# Shaping an antibody interface against 6-carboxy-5,6,7,8-tetrahydropterin synthase

The target was 6-carboxy-5,6,7,8-tetrahydropterin synthase from Gemmatimonadota: MDERMVYTVSAQAHYDAAHFLRNYDGKCAQLHGHRYVVEVAVQSEELDESGIAFDFVDLKAHLRDLAGMLDHQNLNDLAPFREVETSAENQAAWFYRELKARLPEKLAGGLLYARVWETPTNWAQYGPAHAPLPASRTFPVD

The starting antibody Fv, with VH and VL each numbered sequentially, was: VH: QITLKESGPTLVKPTQTLTLTCTVSGFSLTSHKVHWIRQPPGKALEWLGVIHHNGYKKYNAAFMSRLTITKDNSKNQVVLTMNNMDPVDTATYYCARIDSITEYFLYWGQGTLVTVSS VL: DIQMTQSPSSLSASVGDRVTITCKASQDIYKVLAWYQQKPGKAPKLLIYDATNRATGVPDRFSGSGYGTDFTFTISSLQPEDIATYFCQQQWSTPLTFGQGTKLEIK

In silico complex, binder last:
């Protein structure tokens, strides 16, 4: 069987947020902040009539809306993180689920992952276990 | 049937410590959070804080220097302690629980009026 | 802290009238807003959650709309049993905060 070929498109957004992990010693660690970068990727076997696998404008718009909800916030105060810790892992899961819910169903099936960079070298990712992992070890500088 | 009921003193002198008990039924404190909310006469409700199933607490910063929330899971009791009471702390005090489906306050105690005066 | 400002502070209307109450948040709370009814001497009752959804058992005449900072609560045809104080509450960010209330009376 010939190797299956797909188109993959990605989008990124950033947000500056503060957080701490609660309940480790029954007391919060000191509040600290990060410049987070969130990256998402969507795959498709098909292009539309304009030769586009997925509309970057829509993907970027949804991702920037979600990142904007967290931007300049203390994450520990926000509804998404009341029942879970504010870890990069849980942020990645939140982005994935929220983005999947906002995308048209046809395109939501191609959502590969949401990856949250806590630092230039540290990231956490959420998505289907079979999804290919990009090779990048650092988020794009800009 | 889920119920919450506040009990404790209705009159407290300035500088004294208020202790209120919320007794719950129909759910377990090992799986649900309980909030304290008060309403001064004729004014807006004020959120005081929450105690989580695992004992984690979050307090409104405006009260956190004199507010403690504790619980006893086996007695189905959540306890509010507020030090250094002042006449401006006169209010009806409620304990309340968020509904698992809506994630908003569906279950409220009947409330207890606490008057702070000399 | 997110301040919730309601308008009007009191309202008098006739049975059958359409009643509208507004709530403004001092910052974006998206849809994470509830409306409550409180009758004298009673605890609040949840009517609307996530800005637009009726809680279980709440009559169709109660509705809500809005997103972001501006929210509206409507009673489409006022009934005698609707005499109460109504208030909004944001649940986006702690501390959770409430509007000061709108007292509704029937002429």
């Amino acid at each position: 069987m010939d190797e299956r070929m797909v188109y993959t498109v990605s989008a990124q957004a950033h947000y500056d947020a503060a957080h701490f992990l609660r309940n480790y010693d029954g007391k919060c660690a000191q509040l600290h902040g990060h410049r987070y970068v969130v990256e998402v990727a969507v795959q498709s076997e098909e292009l539309d009539e304009s030769g586009i696998a997925f509309d970057f404008v829509d993907l970027k718009a949804h991702l920037r809306d979600l990142a904007g909800m967290l931007d300049h916030q203390n994450l520990n105060d926000l509804a998404p993180f009341r029942e879970v810790e504010t870890s990069a892992e849980n942020q990645a899961a939140w982005f994935y689920r929220e983005l999947k819910a906002r995308l048209p169903e046809k395109l939501a099936g191609g959502l590969l992952y949401a990856r949250v960079w806590e630092t230039p070298t540290n990231w956490a990712q959420y998505g289907p276990a079979h999804a290919p992992l990009p090779a990048s070890r650092t988020f794009p500088v800009d | 049937q889920i119920t919450l009921k506040e009990s404790g003193p209705t009159l407290v002198k300035p500088t004294q410590t208020l202790t209120l008990t919320c007794t719950v039924s129909g759910f377990s404190l090992t799986s649900h959070k309980v909030h304290w909310i008060r309403q001064p006469p004729g004014k807006a409700l004020e959120w005081l804080g929450v105690i989580h199933h695992n004992g984690y607490k979050k307090y409104n910063a405006a009260f956190m220097s004199r507010l403690t929330i504790t619980k006893d899971n086996s007695k189905n009791q959540v306890v509010l302690t507020m030090n250094n009471m002042d006449p401006v702390d006169t209010a009806t005090y409620y304990c309340a629980r968020i509904d698992s489906i809506t994630e908003y306050f569906l279950y409220w105690g009947q409330g207890t009026l606490v008057t702070v005066s000399s | 802290d997110i301040q919730m400002t309601q308008s009007p502070s009191s309202l008098s209307a006739s049975v059958g009238d359409r009643v509208t109450i507004t709530c403004k948040a001092s910052q974006d709370i998206y849809k994470v807003l509830a409306w409550y009814q409180q009758k004298p001497g009673k605890a609040p009752k949840l009517l609307i959650y996530d800005a637009t959804n009726r809680a279980t058992g709440v009559p169709d005449r109660f509705s809500g709309s809005g997103y972001g900072t501006d929210f509206t609560f409507t009673i489409s045809s006022l009934q005698p049993e609707d005499i109460a104080t109504y208030f909004c509450q944001q649940q986006w960010s702690t501390p959770l905060t409430f509007g000061q209330g709108t007292k509704l009376e029937i002429k």

Every structure and binding outcome described here came from prediction, and none was measured.

## The light-chain loops around target Met69

The first mutant, VH Asn54→Gln/VL Trp92→Pro, was predicted to destabilize the complex greatly relative to the starting design. VL Trp92, in CDR-L3, had rested against target Met69, Leu78, Ala79 and Pro80, while its backbone formed hydrogen bonds with target Arg82 and the backbone of Ala79. VH Asn54, in CDR-H2, had only grazed target Asn23. The mutant could not be placed reliably on the target. Proline lacks both the broad indole ring and a backbone NH, which made it the likelier cause, although this pair alone could not separate the two replacements.

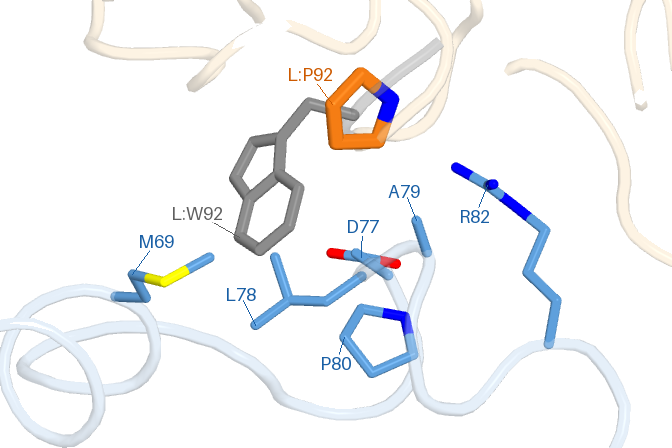
VL Trp92→Pro is laid onto the earlier pose, with the old side chain in gray, the new one in orange, and target Met69, Asp77, Leu78, Ala79, Pro80 and Arg82 in blue. In every panel, a dashed line is a polar contact in that particular model; the text follows the consensus of the predictions, so the two can differ.

VL Trp92→Phe alone was computed to be strongly unfavorable. No dependable pose emerged to compare with the tryptophan contacts. Phenylalanine keeps an aromatic ring and an ordinary backbone, so the result suggested that the nonpolar patch around target Met69 and Pro80 called for the size or shape of indole.

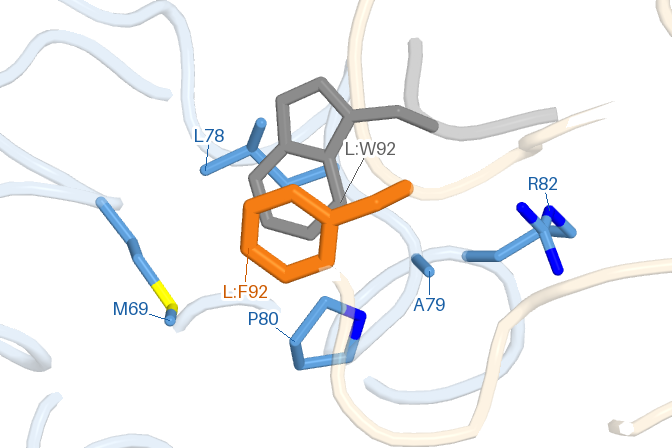
VL Trp92→Phe is shown with target Met69, Leu78, Ala79, Pro80 and Arg82.

For VL Tyr30→Leu, in CDR-L1, the predicted effect was negative. The tyrosine had lain against Met69, in a target helix, whereas the mutant's placement was uncertain. Aromatic rings often pair well with methionine sulfur, and a branched aliphatic side chain may have been a poor substitute despite its hydrophobicity.

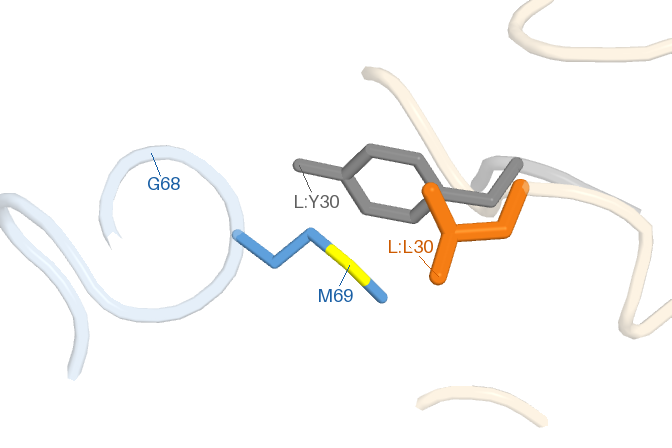
VL Tyr30→Leu is laid onto the earlier pose beside target Gly68 and Met69.

VL Tyr30→Val/VL Thr94→Lys had a large negative predicted effect. Besides removing the ring beside target Met69, it changed a CDR-L3 threonine that had hydrogen-bonded to target Asp77 through both side chain and backbone. Lysine might have seemed a natural partner for that aspartate, but there was no trustworthy pose in which to look for a salt bridge. Either replacement, or both, could have caused the loss.

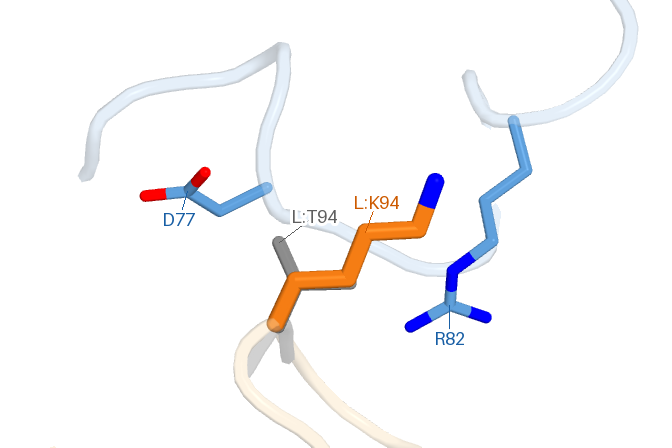
VL Thr94→Lys is laid onto the earlier pose near target Asp77 and Arg82.

## CDR-H2 at target Arg22 and the light chain around target Leu78

VH Tyr56→Asp, in CDR-H2, was computed to be roughly neutral. Tyrosine had leaned on Arg22, in a target loop, and aspartate did the same. No salt bridge appeared despite the opposite charges, a reminder that placing an acid near an arginine does not guarantee a useful pairing. The tyrosine stayed.

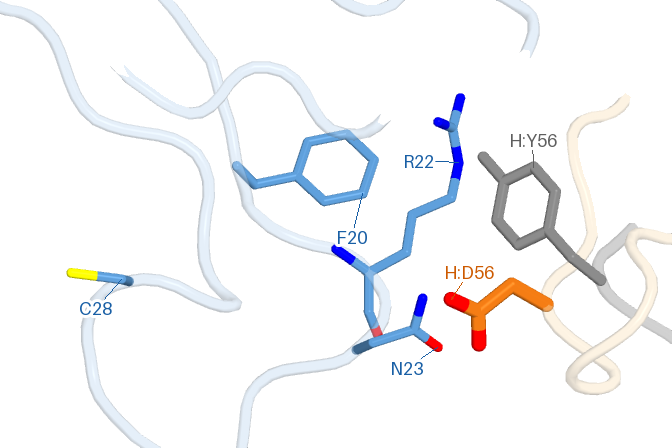
VH Tyr56→Asp is shown with target Phe20, Arg22, Asn23 and Cys28.

The double mutant VL Trp92→Phe/VL Ser93→Tyr was predicted to destabilize the complex. VL Ser93 had made only glancing contact with target Asp77, Leu78 and Arg82, next to the extensive packing of the tryptophan. The penalty was smaller than with VL Trp92→Phe alone, so tyrosine may have compensated a little in this background, but without a reliable pose the contacts could not say how.

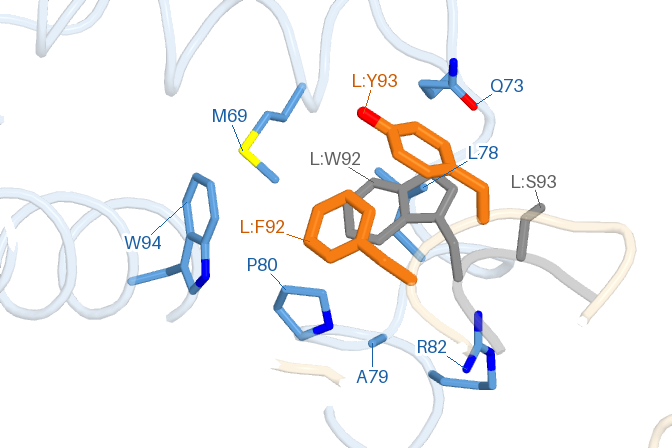
VL Trp92→Phe/VL Ser93→Tyr is shown among target residues including Met69, Gln73, Leu78, Pro80 and Arg82.

VL Ser93→Lys was computed to be favorable. Where serine had hardly reached the target, lysine formed a hydrogen bond with target Gln73 and lay against Leu78. Its length probably allowed both, with the methylene groups offering a nonpolar surface and the terminal amine a hydrogen-bond donor. This mutant became the best design so far, and VL Lys93 was carried forward.

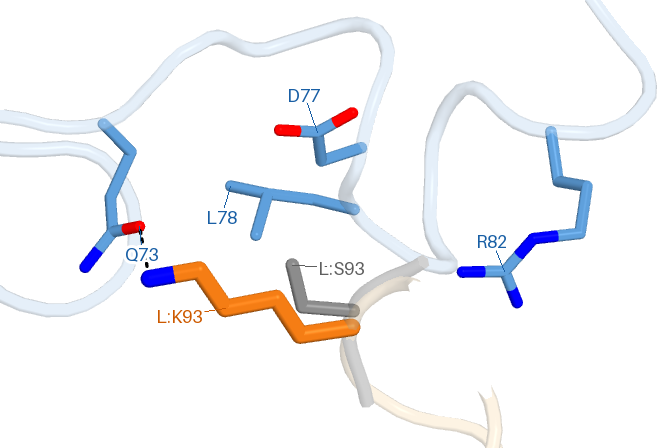
VL Ser93→Lys is shown with target Gln73, Asp77, Leu78 and Arg82.

On that background, VH Tyr56→Met/VL Tyr30→Trp was predicted to destabilize the complex severely. VH Tyr56 had been in contact with target Phe20 and Arg22, and VL Tyr30 with target Met69, but the mutant's binding geometry was unresolved. Since VH position 56 had tolerated aspartate, suspicion fell more on the bulkier ring at VL position 30, though neither replacement was tried alone.

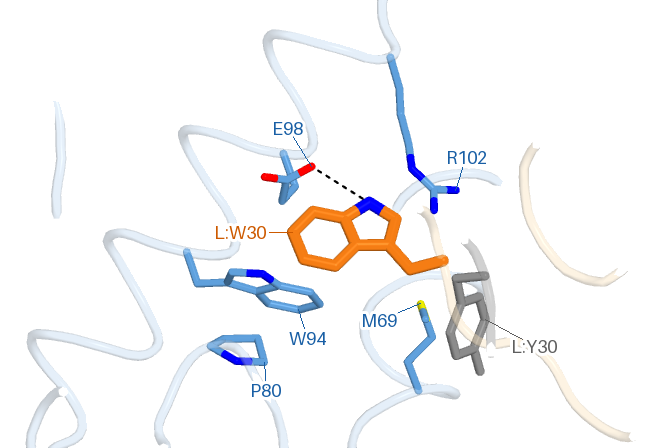
VL Tyr30→Trp is shown with target Met69, Pro80, Trp94, Glu98 and Arg102.

## The target loops bearing Asp77, Arg82 and Arg22

The predicted effect of VL Thr94→Asp was positive. Aspartate kept the backbone-to-backbone hydrogen bond with target Asp77 and packed against that residue, while giving up the threonine's side-chain hydrogen bond. It also formed a salt bridge with target Arg82. That attraction apparently outweighed the cost of sitting near the like charge of Asp77, showing why every charged neighbor needs to be considered. VL Asp94 joined VL Lys93 in the best design so far.

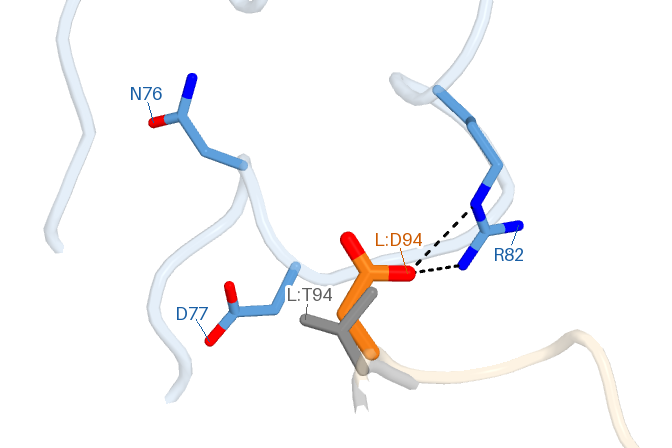
VL Thr94→Asp is shown with target Asn76, Asp77 and Arg82.

VH Tyr56→Gln was predicted to leave the stability of the complex about unchanged. Glutamine stayed against target Arg22 and added a hydrogen bond to its backbone, but lost the tyrosine's contact with target Phe20. The polar gain may have offset the nonpolar loss, and the replacement was not kept.

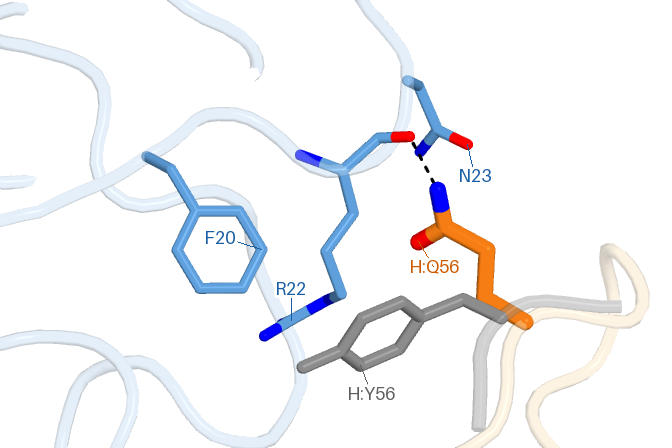
VH Tyr56→Gln is shown with target Phe20, Arg22 and Asn23.

## The middle of CDR-L3 and CDR-H2 beside target Asn23

VL Trp92→Ser was computed to be highly unfavorable. In the best design so far, tryptophan still covered target Met69, Leu78, Ala79 and Pro80 and held its backbone hydrogen bond with Ala79. The serine mutant had no convincing placement. A small polar side chain presumably could not cover this patch, and the replacements at VL positions 93 and 94 did not make the ring dispensable.

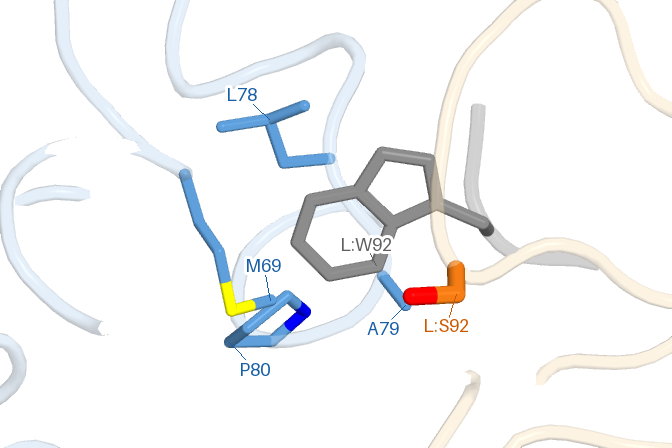
VL Trp92→Ser is shown with target Met69, Leu78, Ala79 and Pro80.

For VH Asn54→Val, the predicted effect was negligible. Asparagine, which in this background hydrogen-bonded to target Asn23, gave way to a side chain that nestled against target Arg22 and Asn23. The two kinds of contact seemed to be of similar value, and asparagine was retained.

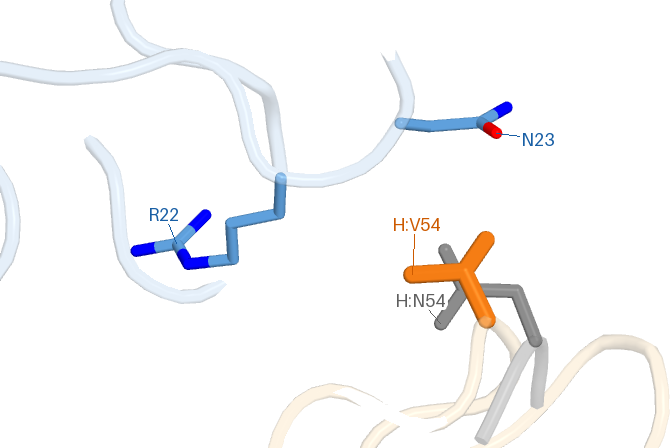
VH Asn54→Val is shown with target Arg22 and Asn23.

VL Lys93→Tyr was predicted to destabilize the complex greatly. Yet tyrosine preserved both the hydrogen bond to target Gln73 and the packing with Leu78. Elsewhere, VH Lys33 gained packing against target Glu83, and VH Tyr56 lost its contact with target Phe20. These shifts did not readily explain so large a drop. Loss of positive charge or flexibility may have mattered in this background, although tyrosine had done no added harm when it replaced serine beside VL Phe92.

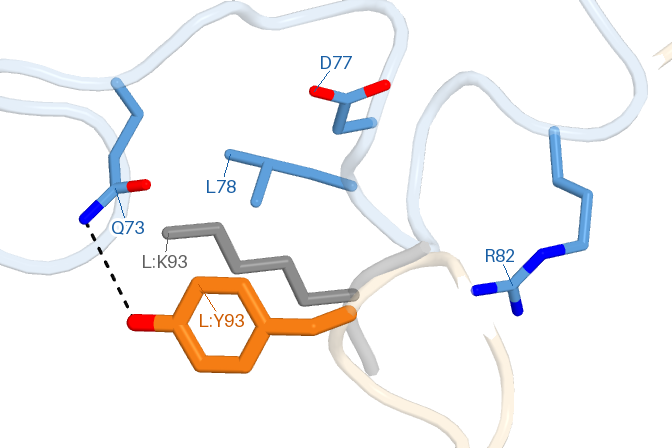
VL Lys93→Tyr is shown with target Gln73, Asp77, Leu78 and Arg82.

VH Asn54→Ser was computed to be essentially neutral. The shorter side chain lost the hydrogen bond to target Asn23 and merely brushed that residue. Together with the valine mutant, this suggested that the bond contributed little, as is common where water can supply an equivalent partner. The best design so far was unchanged.

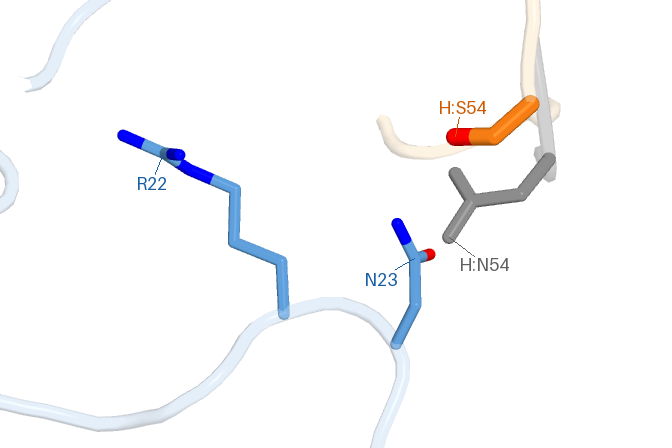
VH Asn54→Ser is shown with target Arg22 and Asn23.

VL Lys93→Arg had no appreciable predicted effect. Arginine reproduced the hydrogen bond to target Gln73 and the contact with Leu78, and also packed against target Asp77. That it matched lysine, where serine and tyrosine fell short, supported a preference for a long, flexible, positively charged side chain. Lysine remained in place.

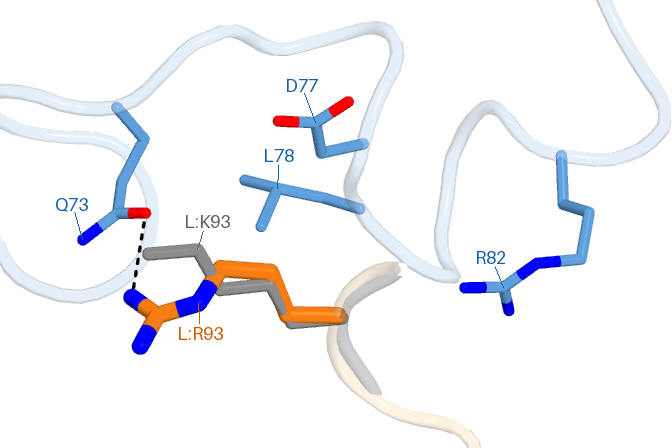
VL Lys93→Arg is shown with target Gln73, Asp77, Leu78 and Arg82.

With VL Trp92→Met, the predicted effect was negative. Methionine maintained packing with target Met69 and Leu78 and the backbone hydrogen bond with Ala79, but no longer packed against Ala79 or Pro80. A flexible hydrophobic chain thus appeared to do part of the indole's job, consistent with a milder penalty than serine had incurred in the same background.

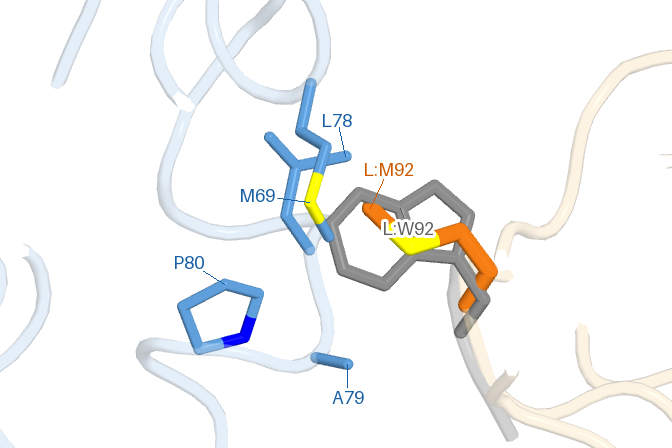
VL Trp92→Met is shown with target Met69, Leu78, Ala79 and Pro80.

## The heavy-chain loops around target Glu83

VH Lys33→Asn/VH Ile98→Leu was predicted to stabilize the complex. In CDR-H1, lysine had formed a salt bridge with target Glu83 and a hydrogen bond to the backbone of target Arg82, while asparagine only skimmed both residues. In CDR-H3, leucine packed against target Glu83, which isoleucine had scarcely reached, and VH Glu103 gained contact with it too. Closer CDR-H3 packing may have more than repaid the lost polar bonds, but neither replacement could be credited separately. Both were kept.

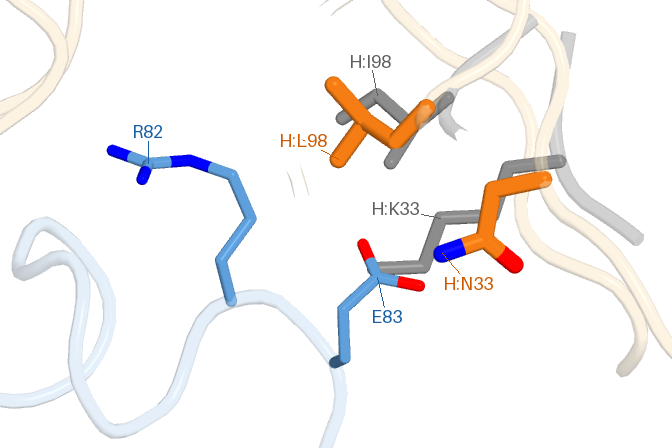
VH Lys33→Asn/VH Ile98→Leu is shown with target Arg82 and Glu83.

## The interface as a whole

The best design overall carried VH Lys33→Asn/VH Ile98→Leu/VL Ser93→Lys/VL Thr94→Asp. It was computed to be far more favorable than the starting design, and its interface was predicted with confidence.

Its sequence was: VH: QITLKESGPTLVKPTQTLTLTCTVSGFSLTSHNVHWIRQPPGKALEWLGVIHHNGYKKYNAAFMSRLTITKDNSKNQVVLTMNNMDPVDTATYYCARLDSITEYFLYWGQGTLVTVSS VL: DIQMTQSPSSLSASVGDRVTITCKASQDIYKVLAWYQQKPGKAPKLLIYDATNRATGVPDRFSGSGYGTDFTFTISSLQPEDIATYFCQQQWKDPLTFGQGTKLEIK

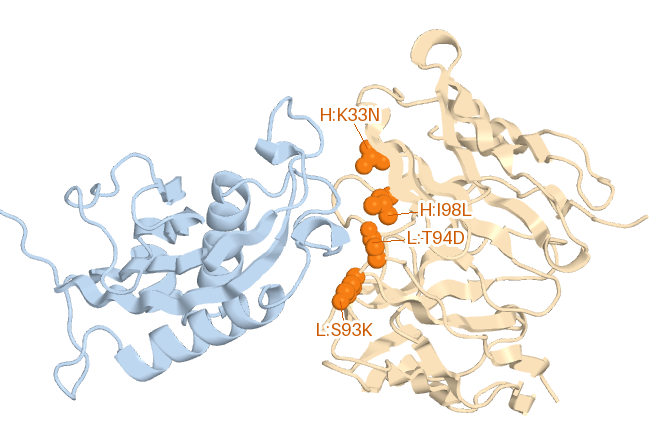
The whole final complex is shown with the target in pale blue, the binder in pale orange, and the side chains that differ from the start as orange spheres.

The predictions favored an interface centered on CDR-L3. They preferred tryptophan at VL position 92, spread over target Met69, Leu78, Ala79 and Pro80. Beside it, they favored lysine or arginine at VL position 93 to reach target Gln73 and Leu78, and aspartate at VL position 94 to pair with target Arg82. Tyrosine was the best residue tried at VL position 30, against target Met69.

In the heavy chain, the predictions favored VH Asn33 and Leu98 as a pair near target Glu83. VH position 54 tolerated valine or serine, and VH position 56 aspartate or glutamine, without benefit. The modelled salt bridge from VH Lys58 to target Asp77 was present in both the starting and final designs, but its contribution was never tested.

The replacements to avoid, by these predictions, were smaller side chains at VL position 92, even aromatic or hydrophobic ones, leucine at VL position 30, and tyrosine or serine in place of the basic residue at VL position 93. Valine or tryptophan at VL position 30 and lysine at VL position 94 also warranted caution, though each was seen only in a double mutant.